Antibody variants against the molybdopterin synthase sulfur carrier subunit

The target, a molybdopterin synthase sulfur carrier subunit from Bacillales: MIKILLFASLQEEIGSDSLLLEDTECTVKEVKNFIESKYPYVDLQQVLTAVNEEFSNEETIVKSGDIVAFLPPVSGG

The starting antibody Fv: VH: QVQLVQSGAEVKKPGASVKVSCKASGYTFTGYYMHWVRQAPGQGLEWMGYIKPVDGKAKYHQNFKDRVTMTRDTSISTAYMELSRLRSDDTAVYYCARTDIPTEDSEILTYWGQGTTVTVSS VL: DIVMSQSPSSLSASVGDRVTITCKSSQSLYLSSLGKNALAWYQQKPGKSPKLLIYWASSRASGVPDRFSGSGSGTDFTLTISSLQPEDFATYYCQQREDGRTFGQGTKLEIK

Co-folded model of the target and the binder:
């Protein structure tokens, strides 16, 4: 299982602070694709991604027991 | 209501292939993984793999990866499992099953199809 | 592959008995990020699809009677039925829910 942490507006859009995936190994891109399929109004293209508290990109491999965090980008201001 | 309805029983000869369908209803088909599990007569359950309907990517158990292909058609909410080069020990009931894991407190594998009996005999 | 071994393979018991079925995995099923063990228990009656009883080693699925309980951690797990009812005579399977998603070989519970 892979744990997904959702922050800020993502929590409101999805209605939860976390999700679980059954995958034992996949990419961050595959995680995003699954979430966007399940919640079609959610857009994860511009989010910051961390895997186990380290900033990551879409090619990063995640494995069972990992925690993936999605943080919406900070608006300019 | 979540429903998984599988295709009917099949009789095959050794060396042939079989393709079992699983039609899903009552939920967003692309939002969940679809698993396949089989059970030989008088034997235990054997996990074969899953497909992610959103992108069609599948993960197969090592014992099947050379002979199984899992596909789906999202326009009709249907998953498929095809097993090739059939042997007599592939005689089994084949089940599809959907999981419900939106949060860490969710149940795992809560919905099963009715099963499809595949008999391989000469 | 994580190998799952159930014990016993079959057992006979009477209504009202307390029954214990064990499941052992070749690798730890503990997920430290979740604080949970990736183990499930299923009940299957002849000619029927499996029914989930226990997930996360100890959580009862919806509609499962309180007489069913799961325990254990790491590699050693137990399903207990505290007072057998007539409807509990079935085959029971454990399943590890990590890589390979292997089932135990099953335990057939029969009326004595």
């Amino acid at each position: 299982m892979i744990k997904i942490l959702l922050f800020a507006s993502l929590q409101e859009e999805i209605g939860s602070d976390s999700l679980l995936l059954e995958d034992t190994e996949c990419t961050v891109k595959e995680v995003k694709n699954f979430i966007e399929s399940k919640y079609p109004y959610v857009d994860l293209q511009q989010v910051l991604t961390a895997v186990n508290e380290e900033f990551s990109n879409e090619e990063t491999i995640v494995k069972s027991g990992d925690i993936v965090a999605f943080l919406p980008p900070v608006s300019g201001g | 209501q979540v429903q998984l309805v599988q295709s009917g029983a099949e009789v095959k000869k050794p060396g042939a292939s079989v393709k079992v369908s699983c039609k899903a209803s009552g939920y967003t088909f692309t939002g969940y993984y679809m698993h396949w599990v089989r059970q030989a007569p008088g034997q235990g359950l054997e996990w074969m793999g899953y497909i992610k309907p959103v992108d069609g990517k599948a993960k197969y158990h090592q014992n099947f990866k050379d002979r199984v292909t899992m596909t789906r058609d999202t326009s009709i909410s249907t998953a498929y499992m095809e097993l090739s080069r059939l042997r007599s020990d592939d005689t089994a009931v084949y089940y599809c099953a959907r999981t419900d894991i939106p949060t860490e407190d969710s149940e795992i594998l809560t919905y099963w199809g009715q099963g499809t009996t595949v008999t391989v005999s000469s | 592959d994580i190998v799952m071994s159930q014990s016993p393979s079959s057992l006979s018991a009477s209504v009202g008995d307390r029954v214990t079925i064990t499941c052992k995995s070749s690798q730890s099923l503990y997920l430290s990020s979740l604080g949970k063990n990736a183990l499930a228990w299923y009940q299957q009656k002849p000619g029927k699809s499996p029914k989930l009883l226990i997930y996360w080693a100890s959580s009862r699925a919806s509609g499962v009677p309180d007489r069913f309980s799961g325990s254990g951690s790491g590699t050693d797990f137990t399903l207990t039925i505290s007072s057998l009812q007539p409807e509990d005579f079935a085959t029971y399977y454990c399943q590890q829910r990590e890589d390979g998603r292997t089932f135990g070989q099953g335990t057939k519970l029969e009326i004595k």

The site spans the target's N-terminus (Met1, Lys3), a strand running into a loop (Leu20 to Thr24), one face of a helix (Glu30 to Lys38) and a patch formed by Ser64, Gly65 and Ile67. VH covers the helix, VL lies mostly around the N-terminus, and both reach the acidic loop. Binder residues are marked VH or VL, and unmarked residues are the target's. Numbering is sequential along each chain, not by an antibody scheme. All structures and binding effects are model predictions, so experiments might show something different.

1. What does VL Asp99Gly, in CDR-L3, do to the starting design? It is predicted to strengthen binding, and the variant becomes the current lead. Both aspartate and glycine only graze Thr24. Elsewhere, VH Lys52 gains packing against Asp23, while VL Arg101 loses a hydrogen bond to the Glu22 backbone. Glycine may let the loop settle differently, but the local contacts do not explain the gain.

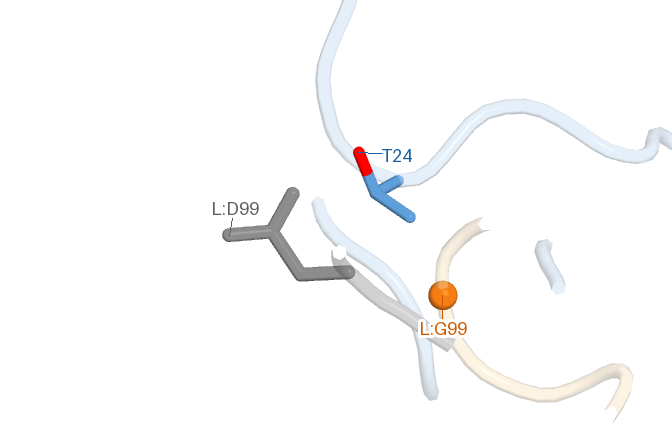
VL Asp99Gly beside Thr24, with the old side chain in gray, the new one in orange and the target in blue. These views use one predicted model apiece and draw its polar contacts as dashes; a bond that most other predictions lack is treated as absent in the text.

2. How does the current lead respond to VL Arg101Glu, in the same loop? Predicted affinity decreases sharply, and the edit is dropped. The arginine forms a salt bridge with Glu22, whereas the variant cannot be placed reliably on the target. A glutamate would face another carboxylate, probably turning attraction into repulsion.

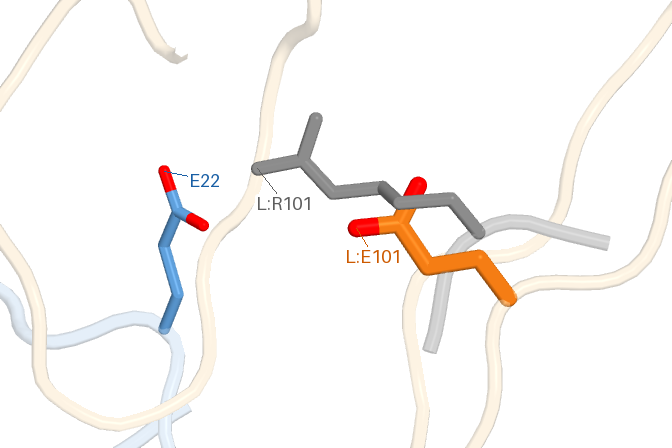
VL Arg101Glu near Glu22, overlaid on the earlier design's pose.

3. What follows from VH Thr30Gln, in CDR-H1? The variant is predicted to bind worse and is set aside. Either residue hydrogen-bonds to Ser37 through its backbone, and VL Arg101 even regains its bond to the Glu22 backbone. These contacts leave the decline unexplained.

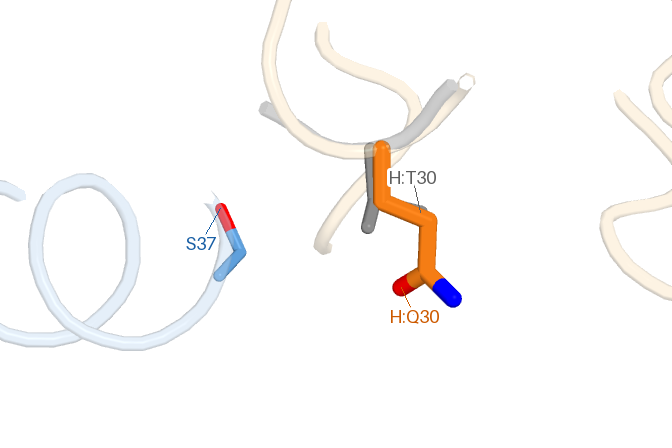
VH Thr30Gln beside Ser37.

4. How do VH Tyr33Phe (CDR-H1), VL Leu34Tyr (CDR-L1) and VL Gly100Ala (CDR-L3) fare together? They are predicted to weaken binding greatly, leaving no dependable complex, and none is kept. In the current lead, VH Tyr33 rests against Glu22, Asp23 and Phe34 and hydrogen-bonds to Asp23. VL Leu34 lies against Lys3 and Leu20, and VL Gly100 skims Thr24. Losing the tyrosine hydroxyl or crowding either VL site could be responsible, but this round cannot separate them.

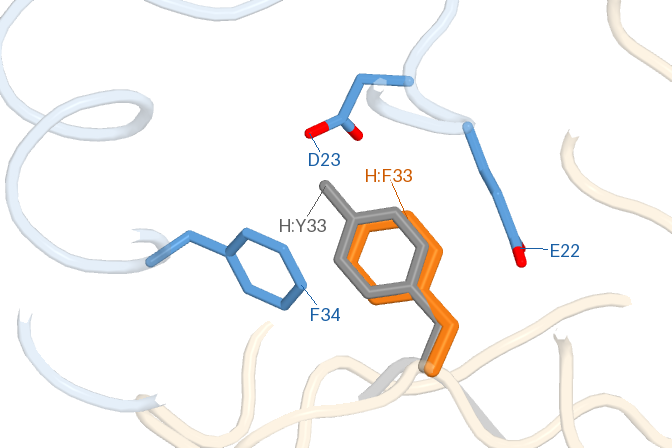
VH Tyr33Phe with Glu22, Asp23 and Phe34, overlaid on the earlier pose.

5. What about VH Tyr32Trp (CDR-H1), VH Tyr50Arg (CDR-H2) and VL Gly99Asn? The set is predicted to be very harmful, and the current lead stands. VH Tyr32 leans on Lys38, VH Tyr50 hydrogen-bonds to Asp23, and VL Gly99 hardly reaches Thr24. Arginine might seem a good partner for Asp23, but its shape differs from tyrosine's. With the variant's placement uncertain, no single edit can be blamed.

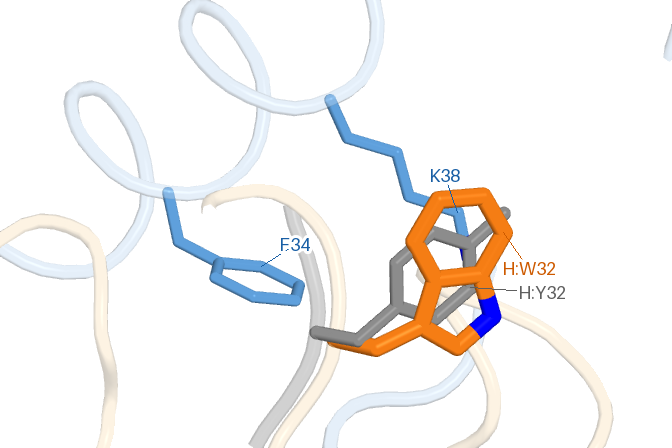
VH Tyr32Trp with Phe34 and Lys38, overlaid on the earlier pose.

6. Does VH Thr103Gln, in CDR-H3, change anything? It is predicted to diminish binding and is not retained. Threonine brushes Ser16, Ser18 and Leu20, while glutamine brushes Ser18, Leu19 and Leu20. Its neighbors lose more: the backbone hydrogen bond between VH Pro102 and Leu20 disappears, as does the salt bridge from VH Glu104 to Lys3. The longer side chain may nudge the loop out of position.

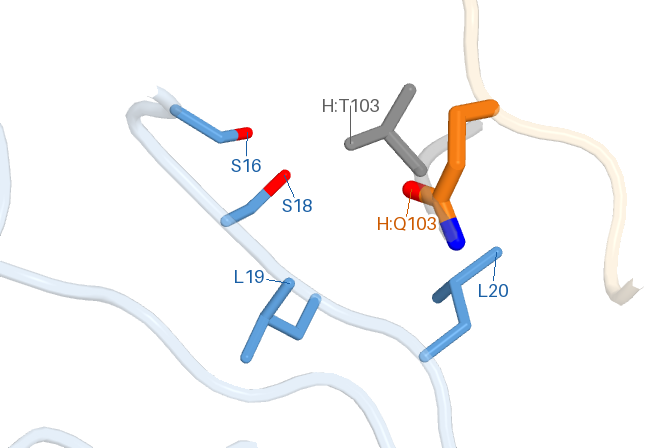
VH Thr103Gln with Ser16, Ser18, Leu19 and Leu20.

7. What comes of combining VH Gly31Ile (CDR-H1), VH Ile101Phe (CDR-H3) and VL Ser33Asp (CDR-L1)? The variant is predicted to bind far worse and is discarded, with no trustworthy bound structure. Beforehand, VH Gly31 lightly touches the helix, VH Ile101 nestles against Met1 and Leu20, and VL Ser33 meets Ile67 while its backbone hydrogen-bonds to Lys3. Every edit adds bulk and one adds charge near a hydrophobic residue, so any could contribute.

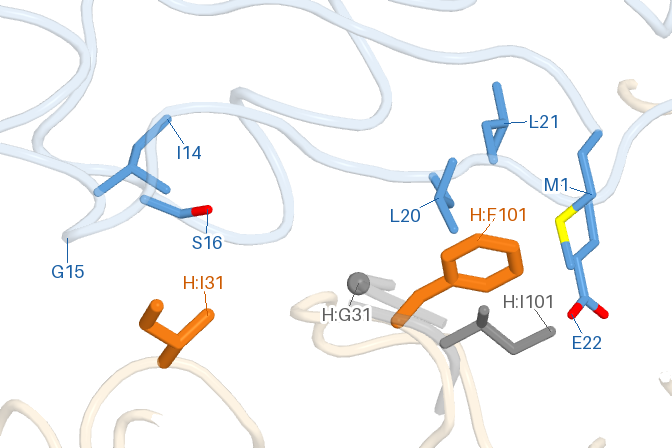
VH Ile101Phe and VH Gly31Ile, with target residues including Met1, Leu20 and Glu22.

8. Where do VH Gly31Ala and VH Tyr32His, in CDR-H1, take the design when joined by VL Glu98Val in CDR-L3? Predicted affinity decreases steeply, so the current lead stays. VL Glu98 makes a backbone-to-backbone hydrogen bond with Met1 and also bonds to Ser64, and valine has no polar side chain to offer. The VH edits alter residues facing Lys38 on the helix. The variant has no clear binding mode, and the cause remains open.

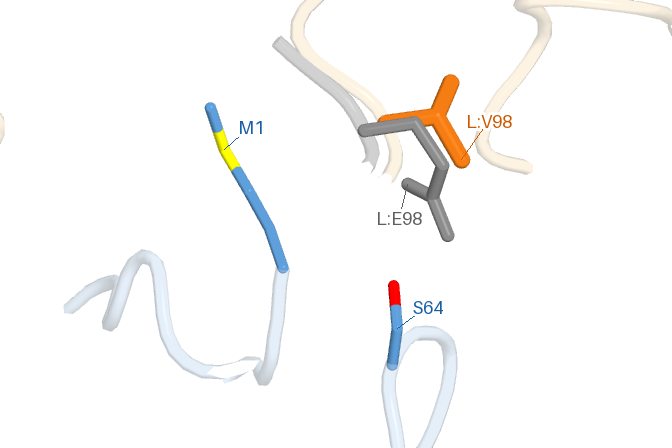
VL Glu98Val with Met1 and Ser64.

9. What does VL Glu98Asn do alone? It is predicted to weaken binding severely and is rejected. No reliable complex shows what becomes of the bonds to Met1 and Ser64. Asparagine is polar but shorter than glutamate, so reach or loop conformation may matter more here than polarity alone.

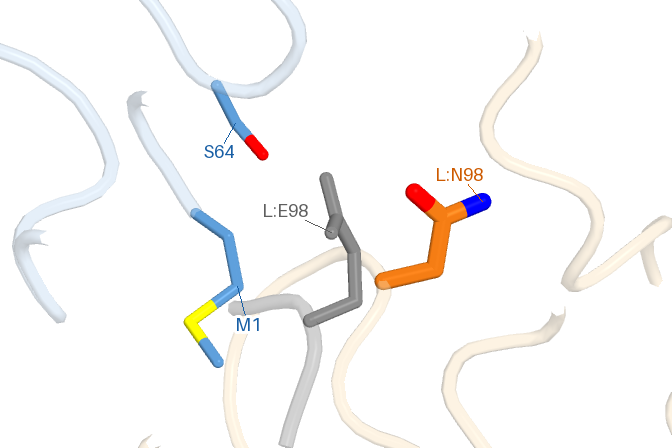
VL Glu98Asn with Met1 and Ser64.

10. How does VH Tyr33Gly play out? It is predicted to be very harmful, and tyrosine stays. Glycine removes both the ring that lies against Glu22, Asp23 and Phe34 and the hydroxyl available to Asp23, and the variant finds no convincing fit. The tyrosine probably helps tie the binder to the target's loop and helix at once.

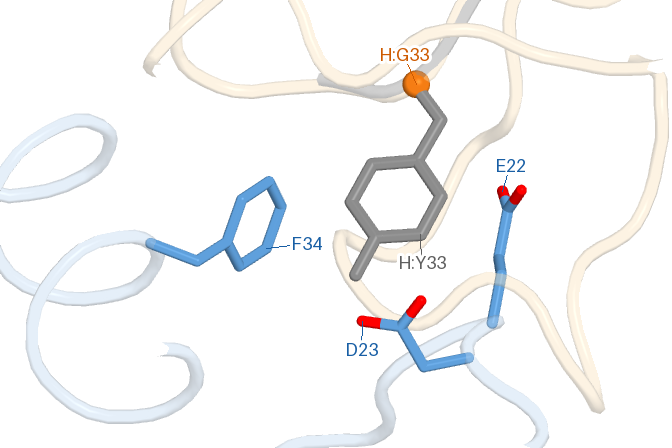
VH Tyr33Gly with Glu22, Asp23 and Phe34, overlaid on the earlier pose.

11. What is the effect of VL Trp56Leu, in CDR-L2? The variant is predicted to bind much worse and is not carried forward. Tryptophan covers Met1 and Leu20, while the position of the leucine variant is unresolved. Leucine is also hydrophobic, but it probably cannot replace the broad, flat indole surface.

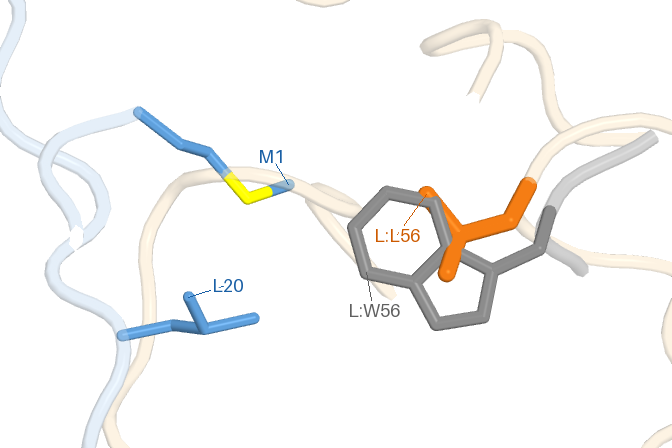
VL Trp56Leu with Met1 and Leu20, overlaid on the earlier pose.

12. What happens with VL Arg97Phe, in CDR-L3? It is predicted to boost binding greatly, and this variant becomes the current lead. The arginine pairs with Glu22 in the starting design, but by this round it only grazes Met1, as does phenylalanine. VH Tyr33 gains hydrogen bonds to the backbones of Glu22 and Asp23, while those from VH Thr30 to Ser37, VH Tyr50 to Asp23 and VH Lys59 to Thr24 are lost. Removing a poorly paired charge beside a hydrophobic residue may let the interface settle more favorably.

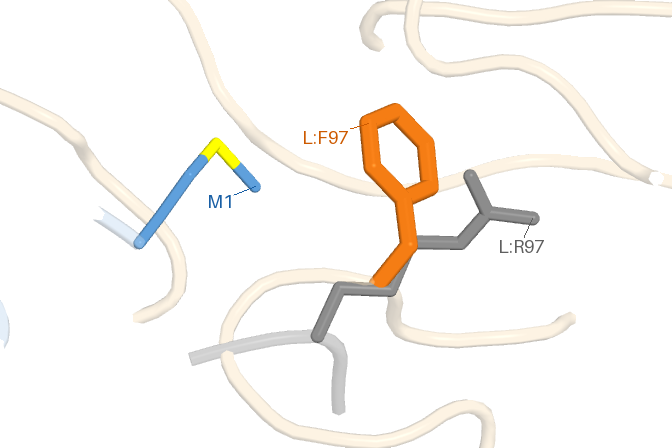
VL Arg97Phe beside Met1.

13. How does the design fare with VL Ala38Leu (CDR-L1), VL Glu98Tyr and VL Gly99Asp? Predicted affinity increases, and all three enter the current lead. VL Leu38 reaches Met1 and VL Asp99 settles against Thr24, where their predecessors have no lasting contact. VL Glu98 by now only skims Met1 and Ser64, and tyrosine skims these plus Thr24. VH Thr30 gains hydrogen bonds to Ser37 and VH Pro102 a backbone bond with Leu20, while VH Ile101 loses its packing with Leu20 and Glu22 and VL Ser33 its bond to Lys3. Better burial of Met1 is a plausible reason, but no edit is isolated, including the reversal of round 1.

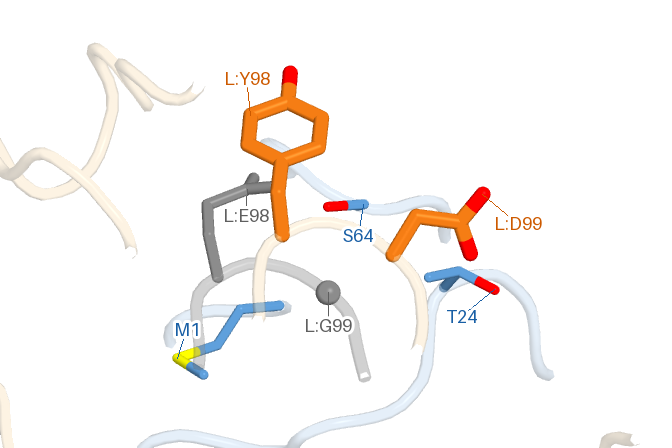
VL Glu98Tyr and VL Gly99Asp with Met1, Thr24 and Ser64.

14. What do VH Thr28Leu (CDR-H1), VL Asp99Gln and VL Arg101Tyr do together? They are predicted to diminish binding greatly and are dropped. VH Thr28 scarcely meets Ser37, VL Asp99 rests on Thr24, and VL Arg101 holds its salt bridge to Glu22. The variant cannot be positioned with confidence. Round 2 makes loss of the arginine a likely cause, though the other edits may share the blame.

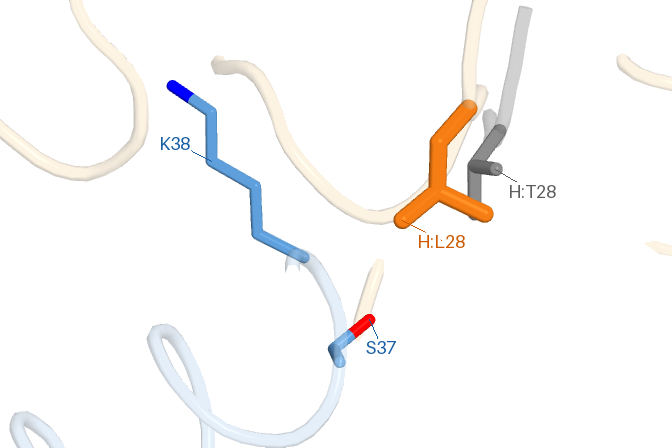
VH Thr28Leu with Ser37 and Lys38, overlaid on the earlier pose.

15. How does VL Phe97Val compare with the current lead? It is predicted to bind worse, so phenylalanine stays. The ring now sits against Met1, which valine hardly reaches. VH Ile101 recovers its packing with Leu20 and Glu22, but this apparently does not make up for the thinner cover over Met1.

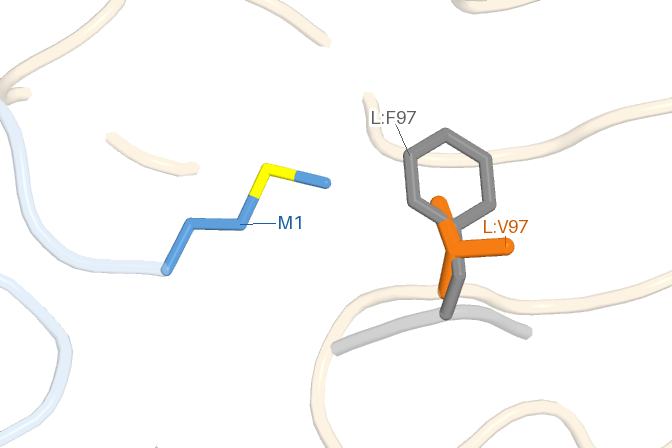
VL Phe97Val beside Met1.

16. What results from VH Thr30His and VH His35Arg, in CDR-H1, with VH Asp55His in CDR-H2? The combination is predicted to weaken binding sharply and is not kept. VH Thr30 hydrogen-bonds to Ser37 and VH His35 to Glu22, while VH Asp55 sits near the like charge of Glu30. Any relief of that repulsion may be outweighed by disturbed hydrogen bonds or arginine's bulk, but there is no reliable complex to check.

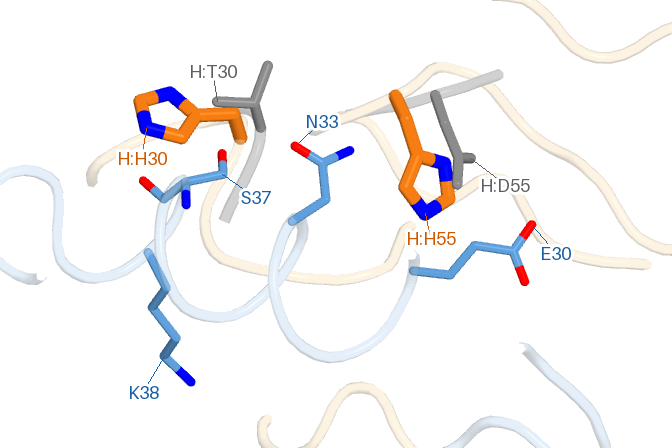
VH Thr30His and VH Asp55His with Glu30, Asn33, Ser37 and Lys38, overlaid on the earlier pose.

The best design overall comes from round 13 and is predicted to bind far better than the start. It carries VL Ala38Leu, VL Arg97Phe and VL Glu98Tyr, with VL Asp99 restored: VH: QVQLVQSGAEVKKPGASVKVSCKASGYTFTGYYMHWVRQAPGQGLEWMGYIKPVDGKAKYHQNFKDRVTMTRDTSISTAYMELSRLRSDDTAVYYCARTDIPTEDSEILTYWGQGTTVTVSS VL: DIVMSQSPSSLSASVGDRVTITCKSSQSLYLSSLGKNLLAWYQQKPGKSPKLLIYWASSRASGVPDRFSGSGSGTDFTLTISSLQPEDFATYYCQQFYDGRTFGQGTKLEIK

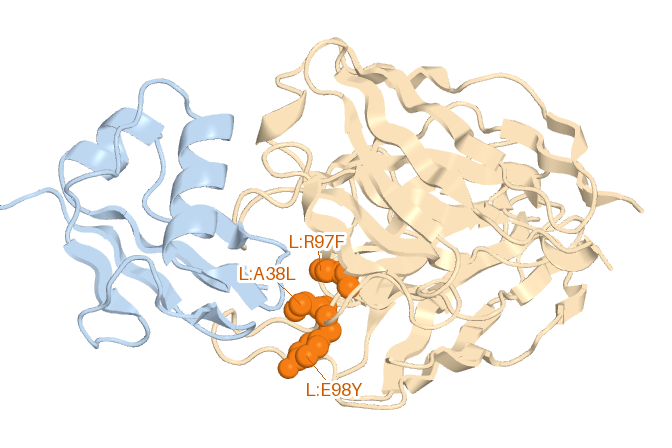
The final complex, with the target in pale blue, the binder in pale orange and side chains that differ from the start as orange spheres.

The predictions favor a hydrophobic cover over Met1 and Leu20, supplied by VH Ile101, leucines at VL 31, 34 and 38, and the aromatic VL Trp56 and VL Phe97. At the acidic loop they favor hydrogen-bond donors and well-placed positive charges: VL Arg101 and VH His35 for Glu22, and VH Tyr33 and VH Lys52 for Asp23. Along the helix, the final model pairs VH Lys57 with Glu30, VH Thr30 with Ser37 and VH Tyr32 with Lys38. In CDR-H3, VH Pro102 bonds to the Leu20 backbone and VH Glu104 pairs with Lys3.

The predictions disfavor an acid at VL 101, stripping the side chain from VH 33, smaller aliphatic residues at VL 56 or VL 97, asparagine at VL 98, and glutamine in place of threonine at VH 30 or VH 103. Preferences at positions edited only in groups, or never edited, are less certain.